The target is PA4608, a cyclic diguanosine monophosphate-binding protein from Pseudomonas aeruginosa: MSDQHDERRRFHRIAFDADSEILQGERRWEVLLHDVSLHGILVGQPQDWNGDPQRPFEARLYLGLDVLIRMEISLAWARDGLLGFECQHIDLDSISHLRRLVELNLGDEELLERELALLVSAHDD

The starting design is a 63-residue minibinder: MTKEEILHEIKILTDLLPSSAYKMLKQLASGKPDPERFRRAEEMFERSFKEFLRLVREYERRQ

The two are predicted to dock like this:
């Protein structure tokens, strides 16, 4: 088969529509969230983007009603008007919400468990 | 799952259901609604609601 994106991607990305922002120090950027996974996020590059790629960022994905998912992230790449971020840390409440969002989208609890196991091992790479 | 874990999962879903509902409302109130965003919010609401009911019923069964 010739499906090269399906071959070796270990973390499922889901399309998730949430008001989102990226923060670094006192700076913040509202971003268009394209997809999210247990390992990171893909966003559209904002118009006034000037984040320092050598320092960590915080992602905030707003679920509404004062509930949000927070991730400490690092810029992994910037290309074609997109920013790819890798998740470095995520608190327990946020991972609980994100895990459930991914699970509900996949509809397969076994795949989710496999992705969580890969997330634990992938941080050593 | 333990009873405590079931309650925890129910609590997570009580956060996700209103989120999906607000996203649908925002599209309905928008001057330029996006049908794809509405569809995704609707699917998430339906999936979250079904799972919420399943877990509530499971918890009740154990009482």
């Amino acid at each position: 088969m010739s499906d090269q994106h399906d071959e070796r991607r270990r973390f499922h990305r889901i399309a998730f529509d949430a008001d989102s922002e990226i923060l670094q120090g006192e700076r913040r950027w509202e971003v268009l969230l394209h997809d999210v996974s247990l390992h990171g996020i893909l966003v559209g590059q904002p118009q006034d983007w000037n984040g320092d790629p050598q320092r960590p960022f915080e992602a905030r994905l707003y679920l509404g009603l004062d509930v949000l998912i927070r991730m400490e992230i690092s810029l992994a790449w910037a290309r074609d008007g997109l920013l790819g971020f890798e998740c470095q840390h995520i608190d327990l409440d946020s991972i609980s919400h994100l895990r459930r969002l991914v699970e509900l989208n996949l509809g397969d609890e076994e795949l989710l468990e496999r992705e969580l196991a890969l997330l634990v091992s992938a941080h050593d790479d | 799952m333990t009873k405590e874990e079931i309650l925890h999962e129910i609590k997570i879903l009580t956060d996700l259901l209103p989120s999906s509902a607000y996203k649908m409302l925002k599209q309905l109130a928008s001057g330029k609604p996006d049908p794809e965003r509405f569809r995704r919010a609707e699917e998430m609401f339906e999936r979250s609601f079904k799972e919420f009911l399943r877990l509530v019923r499971e918890y009740e069964r154990r009482q």

The site includes the target's helical stretch from Ser96 to Asn105, the loop and helix that follow it, and two other segments, Phe16 to Asp17 and Leu63 to Val67. All structures and binding outcomes here are computed, and none is measured. Each candidate makes swaps in the parent sequence, the best binder so far, which at the outset has no reliable placement on the target.

What happens when I12H/L13W/R47T changes both binder helices, at positions with no known contacts? The candidate scores below the parent sequence. It has no settled pose either, so contacts cannot explain the result.

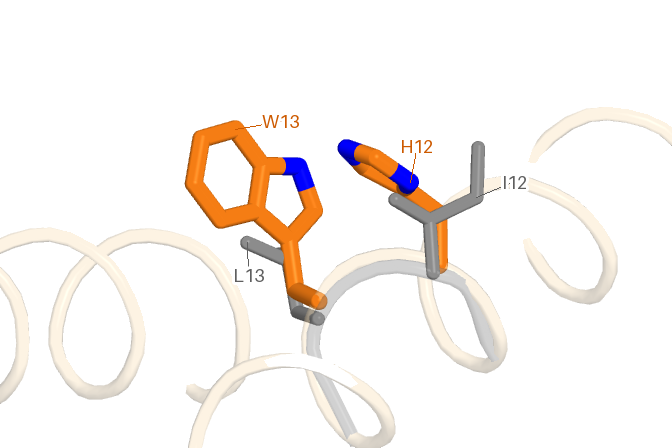
I12H and L13W, with the old binder laid onto the new pose, old side chains gray and new ones orange; target residues, blue in other close-ups, are too distant to draw. In every panel, a dashed line is a polar contact in that particular model; the text counts only contacts that most of the models share.

How does R37K/M44F fare, keeping a positive charge and adding an aromatic ring to the second helix of the unplaced binder? Predicted binding is about the same. The placement remains uncertain, and neither swap is kept.

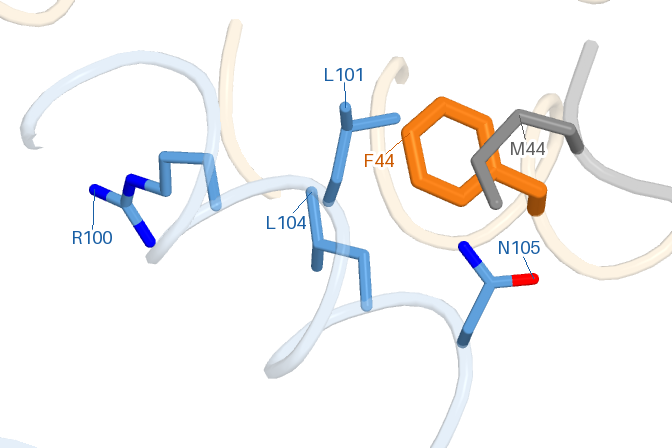
M44F beside target Arg100, Leu101, Leu104 and Asn105.

What about I12H/R37K/R40V, which replaces an isoleucine and two arginines, none with an established partner? This combination is disfavored by the calculation, again without a dependable pose. It shares I12H with the first candidate, but the accompanying swaps prevent us from blaming histidine alone.

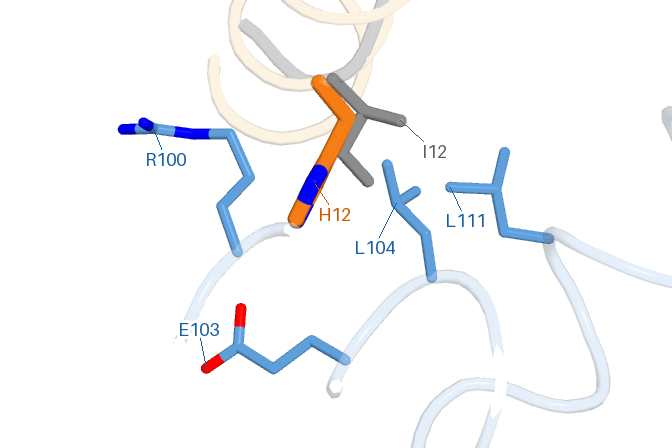
I12H, with the old binder laid onto the new pose, near target Arg100, Glu103, Leu104 and Leu111.

What does M44F do by itself, replacing a flexible methionine whose contacts are unknown? The candidate scores level with the parent sequence and is set aside. The ring alone is not enough to settle the binder on the target.

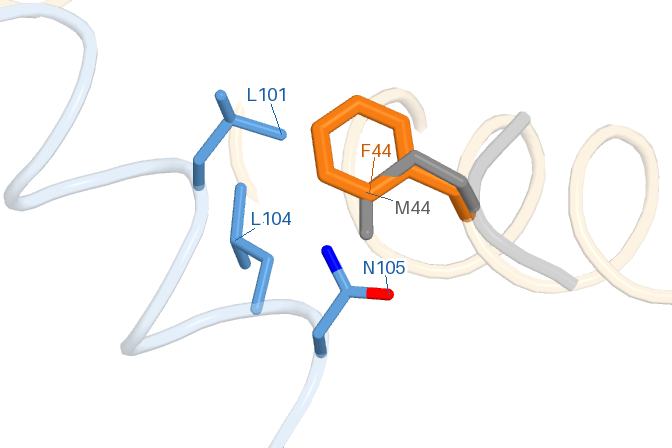
M44F with target Leu101, Leu104 and Asn105.

And if the ring comes as part of A29K/E43I/M44F, still with no old contacts to guide us? This brings a predicted gain, and the candidate becomes the parent sequence. A pose emerges in which binder Phe44 lies against target Leu101, Leu104 and Asn105, a plausible hydrophobic anchor. Binder Lys29 and Ile43 make no lasting target contact. Since M44F alone changes little, one or both presumably help indirectly.

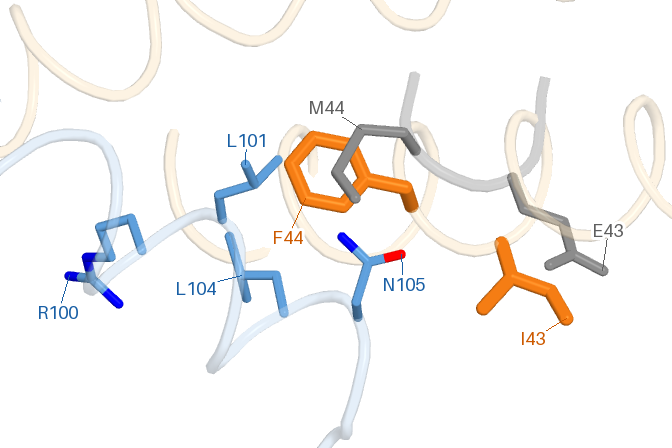
M44F and E43I with target Arg100, Leu101, Leu104 and Asn105.

Binder Ser19 grazes target Leu63, binder Arg37 forms a salt bridge with target Asp17, and binder Arg47 hydrogen-bonds to the target backbone at Leu104 and Asn105. What follows from S19L/R37H/R47Y? Predicted binding is far weaker, and the pose becomes uncertain. Histidine and tyrosine may be unable to reproduce the arginines' polar contacts, though the three effects cannot be separated.

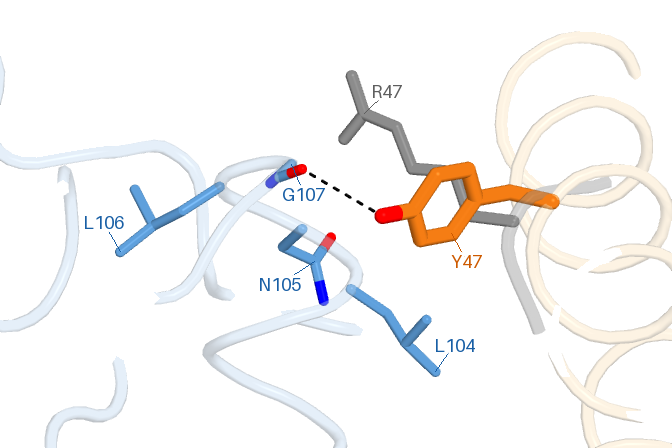
R47Y beside target Leu104, Asn105, Leu106 and Gly107.

What would you expect from R37N/F44T, which puts small polar residues in place of the bridge to target Asp17 and the ring on target Leu101 and Leu104? The candidate is predicted to bind worse. Binder Thr44 hydrogen-bonds to target Asn105, binder Asn37 just brushes target Ala15, and binder Lys26 takes over the Asp17 bridge. With that bridge replaced, the missing aromatic packing seems the likelier cost.

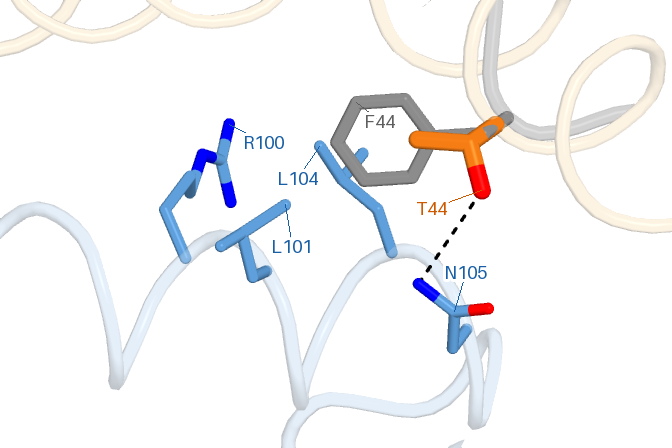
F44T with target Arg100, Leu101, Leu104 and Asn105.

Binder Lys50 has no persistent partner on the target, so what does K50R do? The prediction hardly moves, and lysine stays. Arginine finds no partner either, as suits a charge-preserving swap outside the interface.

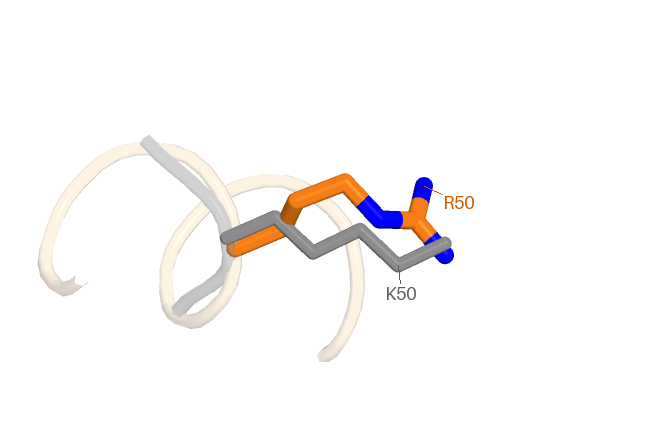
K50R, with no target residue near enough to draw.

Binder Glu9 pairs with target Arg99 and Arg100, binder Arg37 pairs with target Asp17, and binder Arg40 skims target Ala15. How does E9Y/R37A/R40M compare? It gives a large predicted loss and no trustworthy pose. Removing salt bridges from both helices at once is a plausible cause, although no single swap can be held responsible.

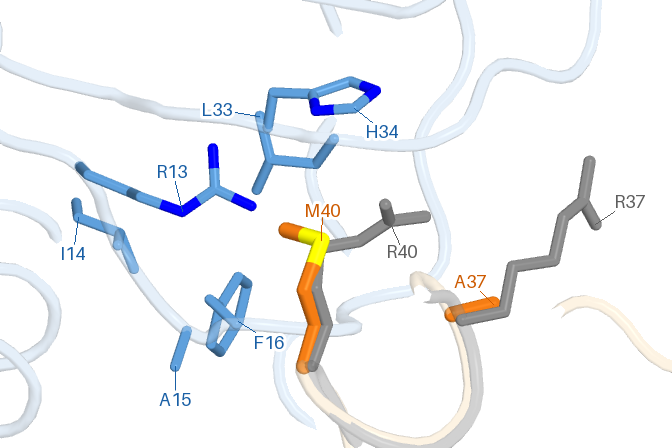
R40M and R37A, with the old binder laid onto the new pose, near target Arg13, Ile14, Ala15 and Phe16.

What comes of E9Q/S19M, which neutralizes that same glutamate and enlarges the serine next to target Leu63? Predicted binding is essentially unchanged, so the parent sequence stands. Binder Gln9 hydrogen-bonds to target Arg100, while binder Met19 reaches target Phe16 and Leu101. New nonpolar packing may offset the lost salt bridges, or both swaps may matter little.

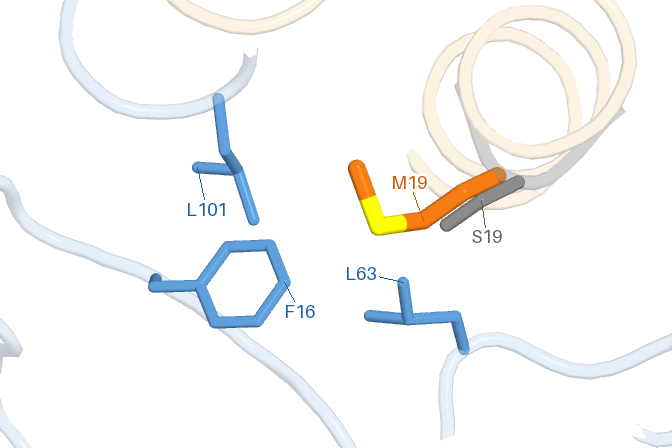
S19M among target Phe16, Leu63 and Leu101.

Binder Asp15 rests on target Val67 and hydrogen-bonds to target His97, while binder Glu51 bridges to target Arg100. What if D15Y/E51W makes both acids aromatic? The candidate scores far below the parent sequence and cannot be placed reliably. The bulky rings probably fit poorly where the carboxylates have specific polar partners.

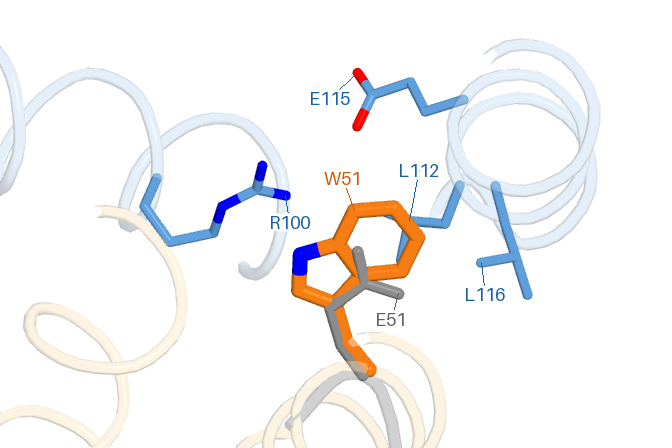
E51W, with the old binder laid onto the new pose, near target Arg100, Leu112, Glu115 and Leu116.

How about I12L/L55E, given that binder Ile12 sits against target Ser96, His97 and Arg100, and binder Leu55 only just reaches that arginine? Predicted binding is weaker, and the pose is no longer well defined. Leucine's different branching may fit less well, or the new glutamate may disturb the binder's own packing.

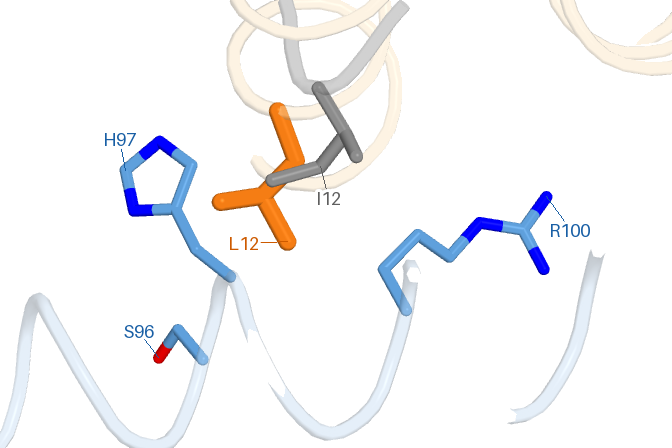
I12L beside target Ser96, His97 and Arg100.

Binder Lys23 lies on target Phe16 and hydrogen-bonds to the backbone of target Asp17. Where does D15S/K23Y lead, changing it along with the aspartate that meets target His97? The result is a predicted loss, with no clear placement. Serine may be too short to keep the aspartate's contacts, but the tyrosine could equally be responsible.

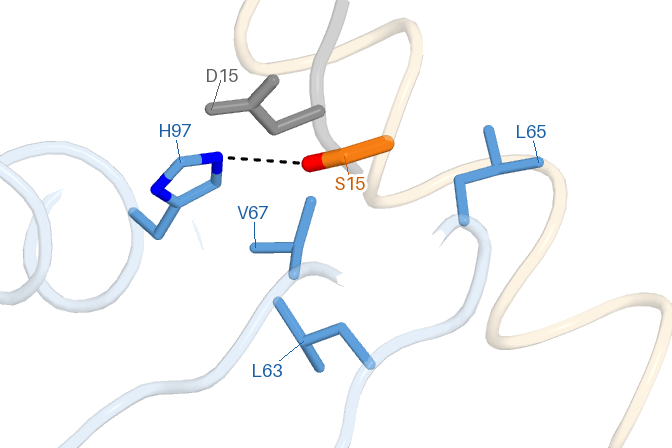
D15S with target Leu63, Leu65, Val67 and His97.

What does I12V/K23H do, trimming the isoleucine on the target helix and replacing the lysine on target Phe16? The candidate is predicted to bind better, and both swaps carry forward. Binder Val12 retains the contacts with target Ser96, His97 and Arg100. Binder His23 keeps the backbone hydrogen bond to target Asp17 and now leans on that residue instead of Phe16. Valine may fit more comfortably, but such similar contacts do not reveal which swap helps.

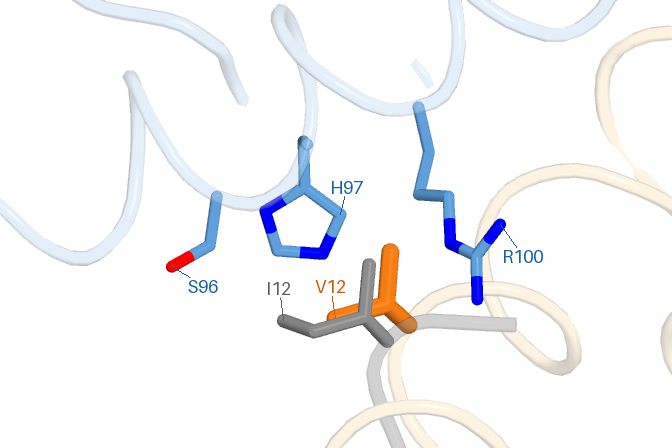
I12V beside target Ser96, His97 and Arg100.

Binder Ser19 now hydrogen-bonds to the backbone of target Leu63, as binder His23 does to that of target Asp17. How is S19A/H23R judged? It is favored by the calculation and becomes the parent sequence. Binder Ala19 nestles against target Leu63, Gly64 and Val67, while binder Arg23 lies on target Phe16 and takes over the bond to the Leu63 backbone. The pair plausibly adds nonpolar contact while keeping that backbone satisfied.

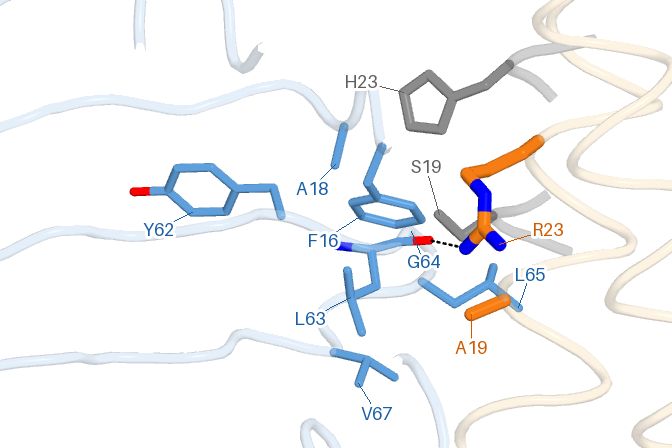
S19A and H23R with target residues including Phe16, Leu63, Gly64 and Val67.

With binder Ala19 touching target Leu63, Gly64 and Val67, what does the extra bulk of A19I do? Predicted binding is stronger, and the swap is kept. Binder Ile19 holds those contacts and adds target Leu65. Elsewhere, binder Arg23 trades its backbone bond for a salt bridge with target Asp17, and binder Tyr22 leaves target Gly64. This single swap earns the credit, probably by covering the hydrophobic patch more fully.

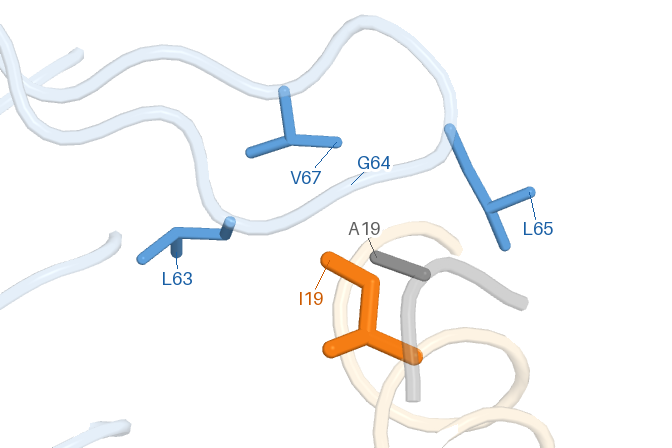
A19I against target Leu63, Gly64, Leu65 and Val67.

What of R23H/K50R, which replaces the arginine on target Phe16 and Asp17, along with the partnerless lysine? It scores below the parent sequence. Binder His23 touches target Phe16 and bonds to the backbone of target Leu63, but forms no salt bridge. Because binder Arg50 stays unengaged and K50R alone makes little difference in an earlier parent sequence, position 23 is the likely cause.

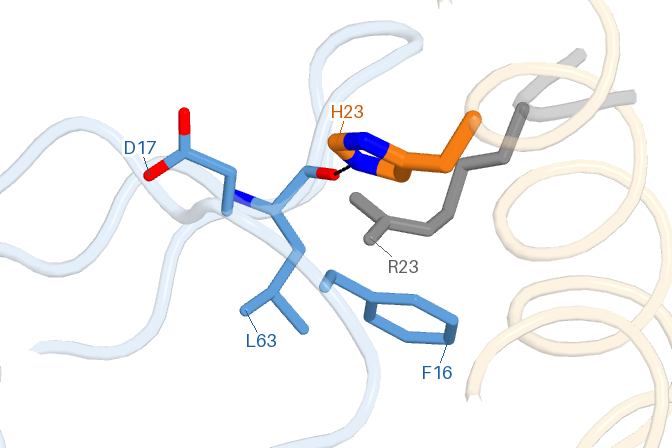
R23H with target Phe16, Asp17 and Leu63.

Binder Asp15 contacts target Val67 and His97, and binder Glu36 sits near the like charge of target Glu110. Which way does D15E/E36G go? The predicted loss is large. Binder Glu15 keeps the hydrogen bond to target His97 but loses the packing, and binder Gly36 has no stable contact. Binder Arg40 also parts from target Asp108, and binder Phe44 from target Phe16. The longer acid may fit poorly, or glycine may loosen the second helix, outweighing any relief from repulsion.

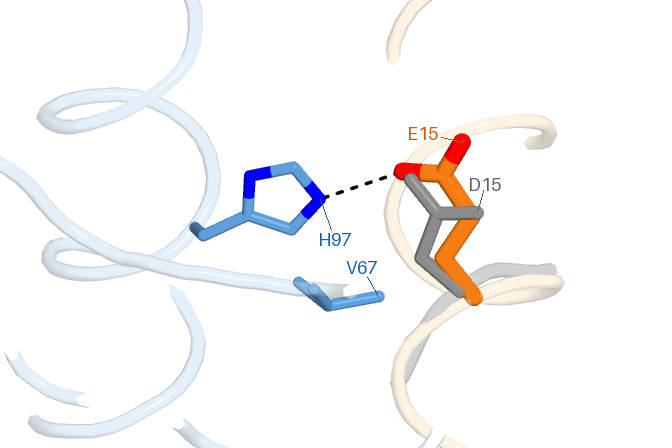
D15E beside target Val67 and His97.

The best design is therefore the A19I candidate, which carries I12V/S19I/K23R/A29K/E43I/M44F relative to the start, has a confidently modelled interface and is predicted to bind far better: MTKEEILHEIKVLTDLLPISAYRMLKQLKSGKPDPERFRRAEIFFERSFKEFLRLVREYERRQ

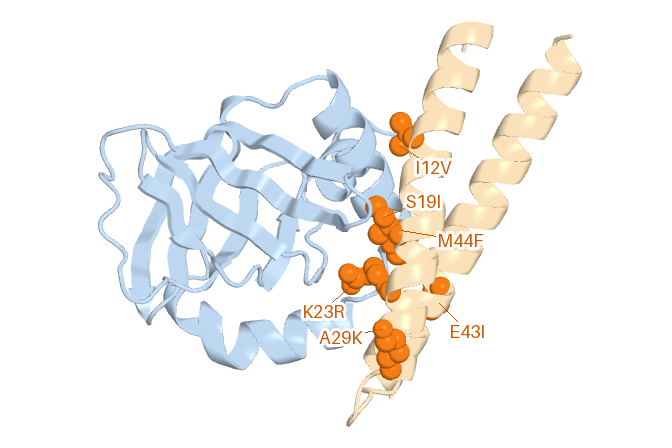
The whole final complex, with the target pale blue, the binder pale orange and side chains that differ from the start as orange spheres.

So what does this target want from a binder? The predictions favor a nonpolar center: a compact valine at binder position 12 against target Ser96, His97 and Arg100, an isoleucine at 19 across the target's Leu63 to Val67 patch, and a phenylalanine at 44 on target Phe16, Leu101 and Leu104. The isoleucine has the cleanest evidence, since the other two are favored only alongside further swaps.

Around that center, they favor matched polar partners. Binder Glu9 and Glu51 meet target Arg100, with Glu9 also reaching target Arg99. The short binder Asp15 meets target His97, binder Arg23 and Asp34 pair with target Asp17 and Arg114 respectively, and binder Arg40 and Arg47 hydrogen-bond to the target backbone from Leu104 to Gly107.

The calculation disfavors candidates that strip several of these charges, replace the acids at 15 and 51 with large rings, put a small polar residue at 44, or combine a longer acid at 15 with glycine at 36. Those warnings come from grouped swaps, so they apply most firmly to the combinations tried.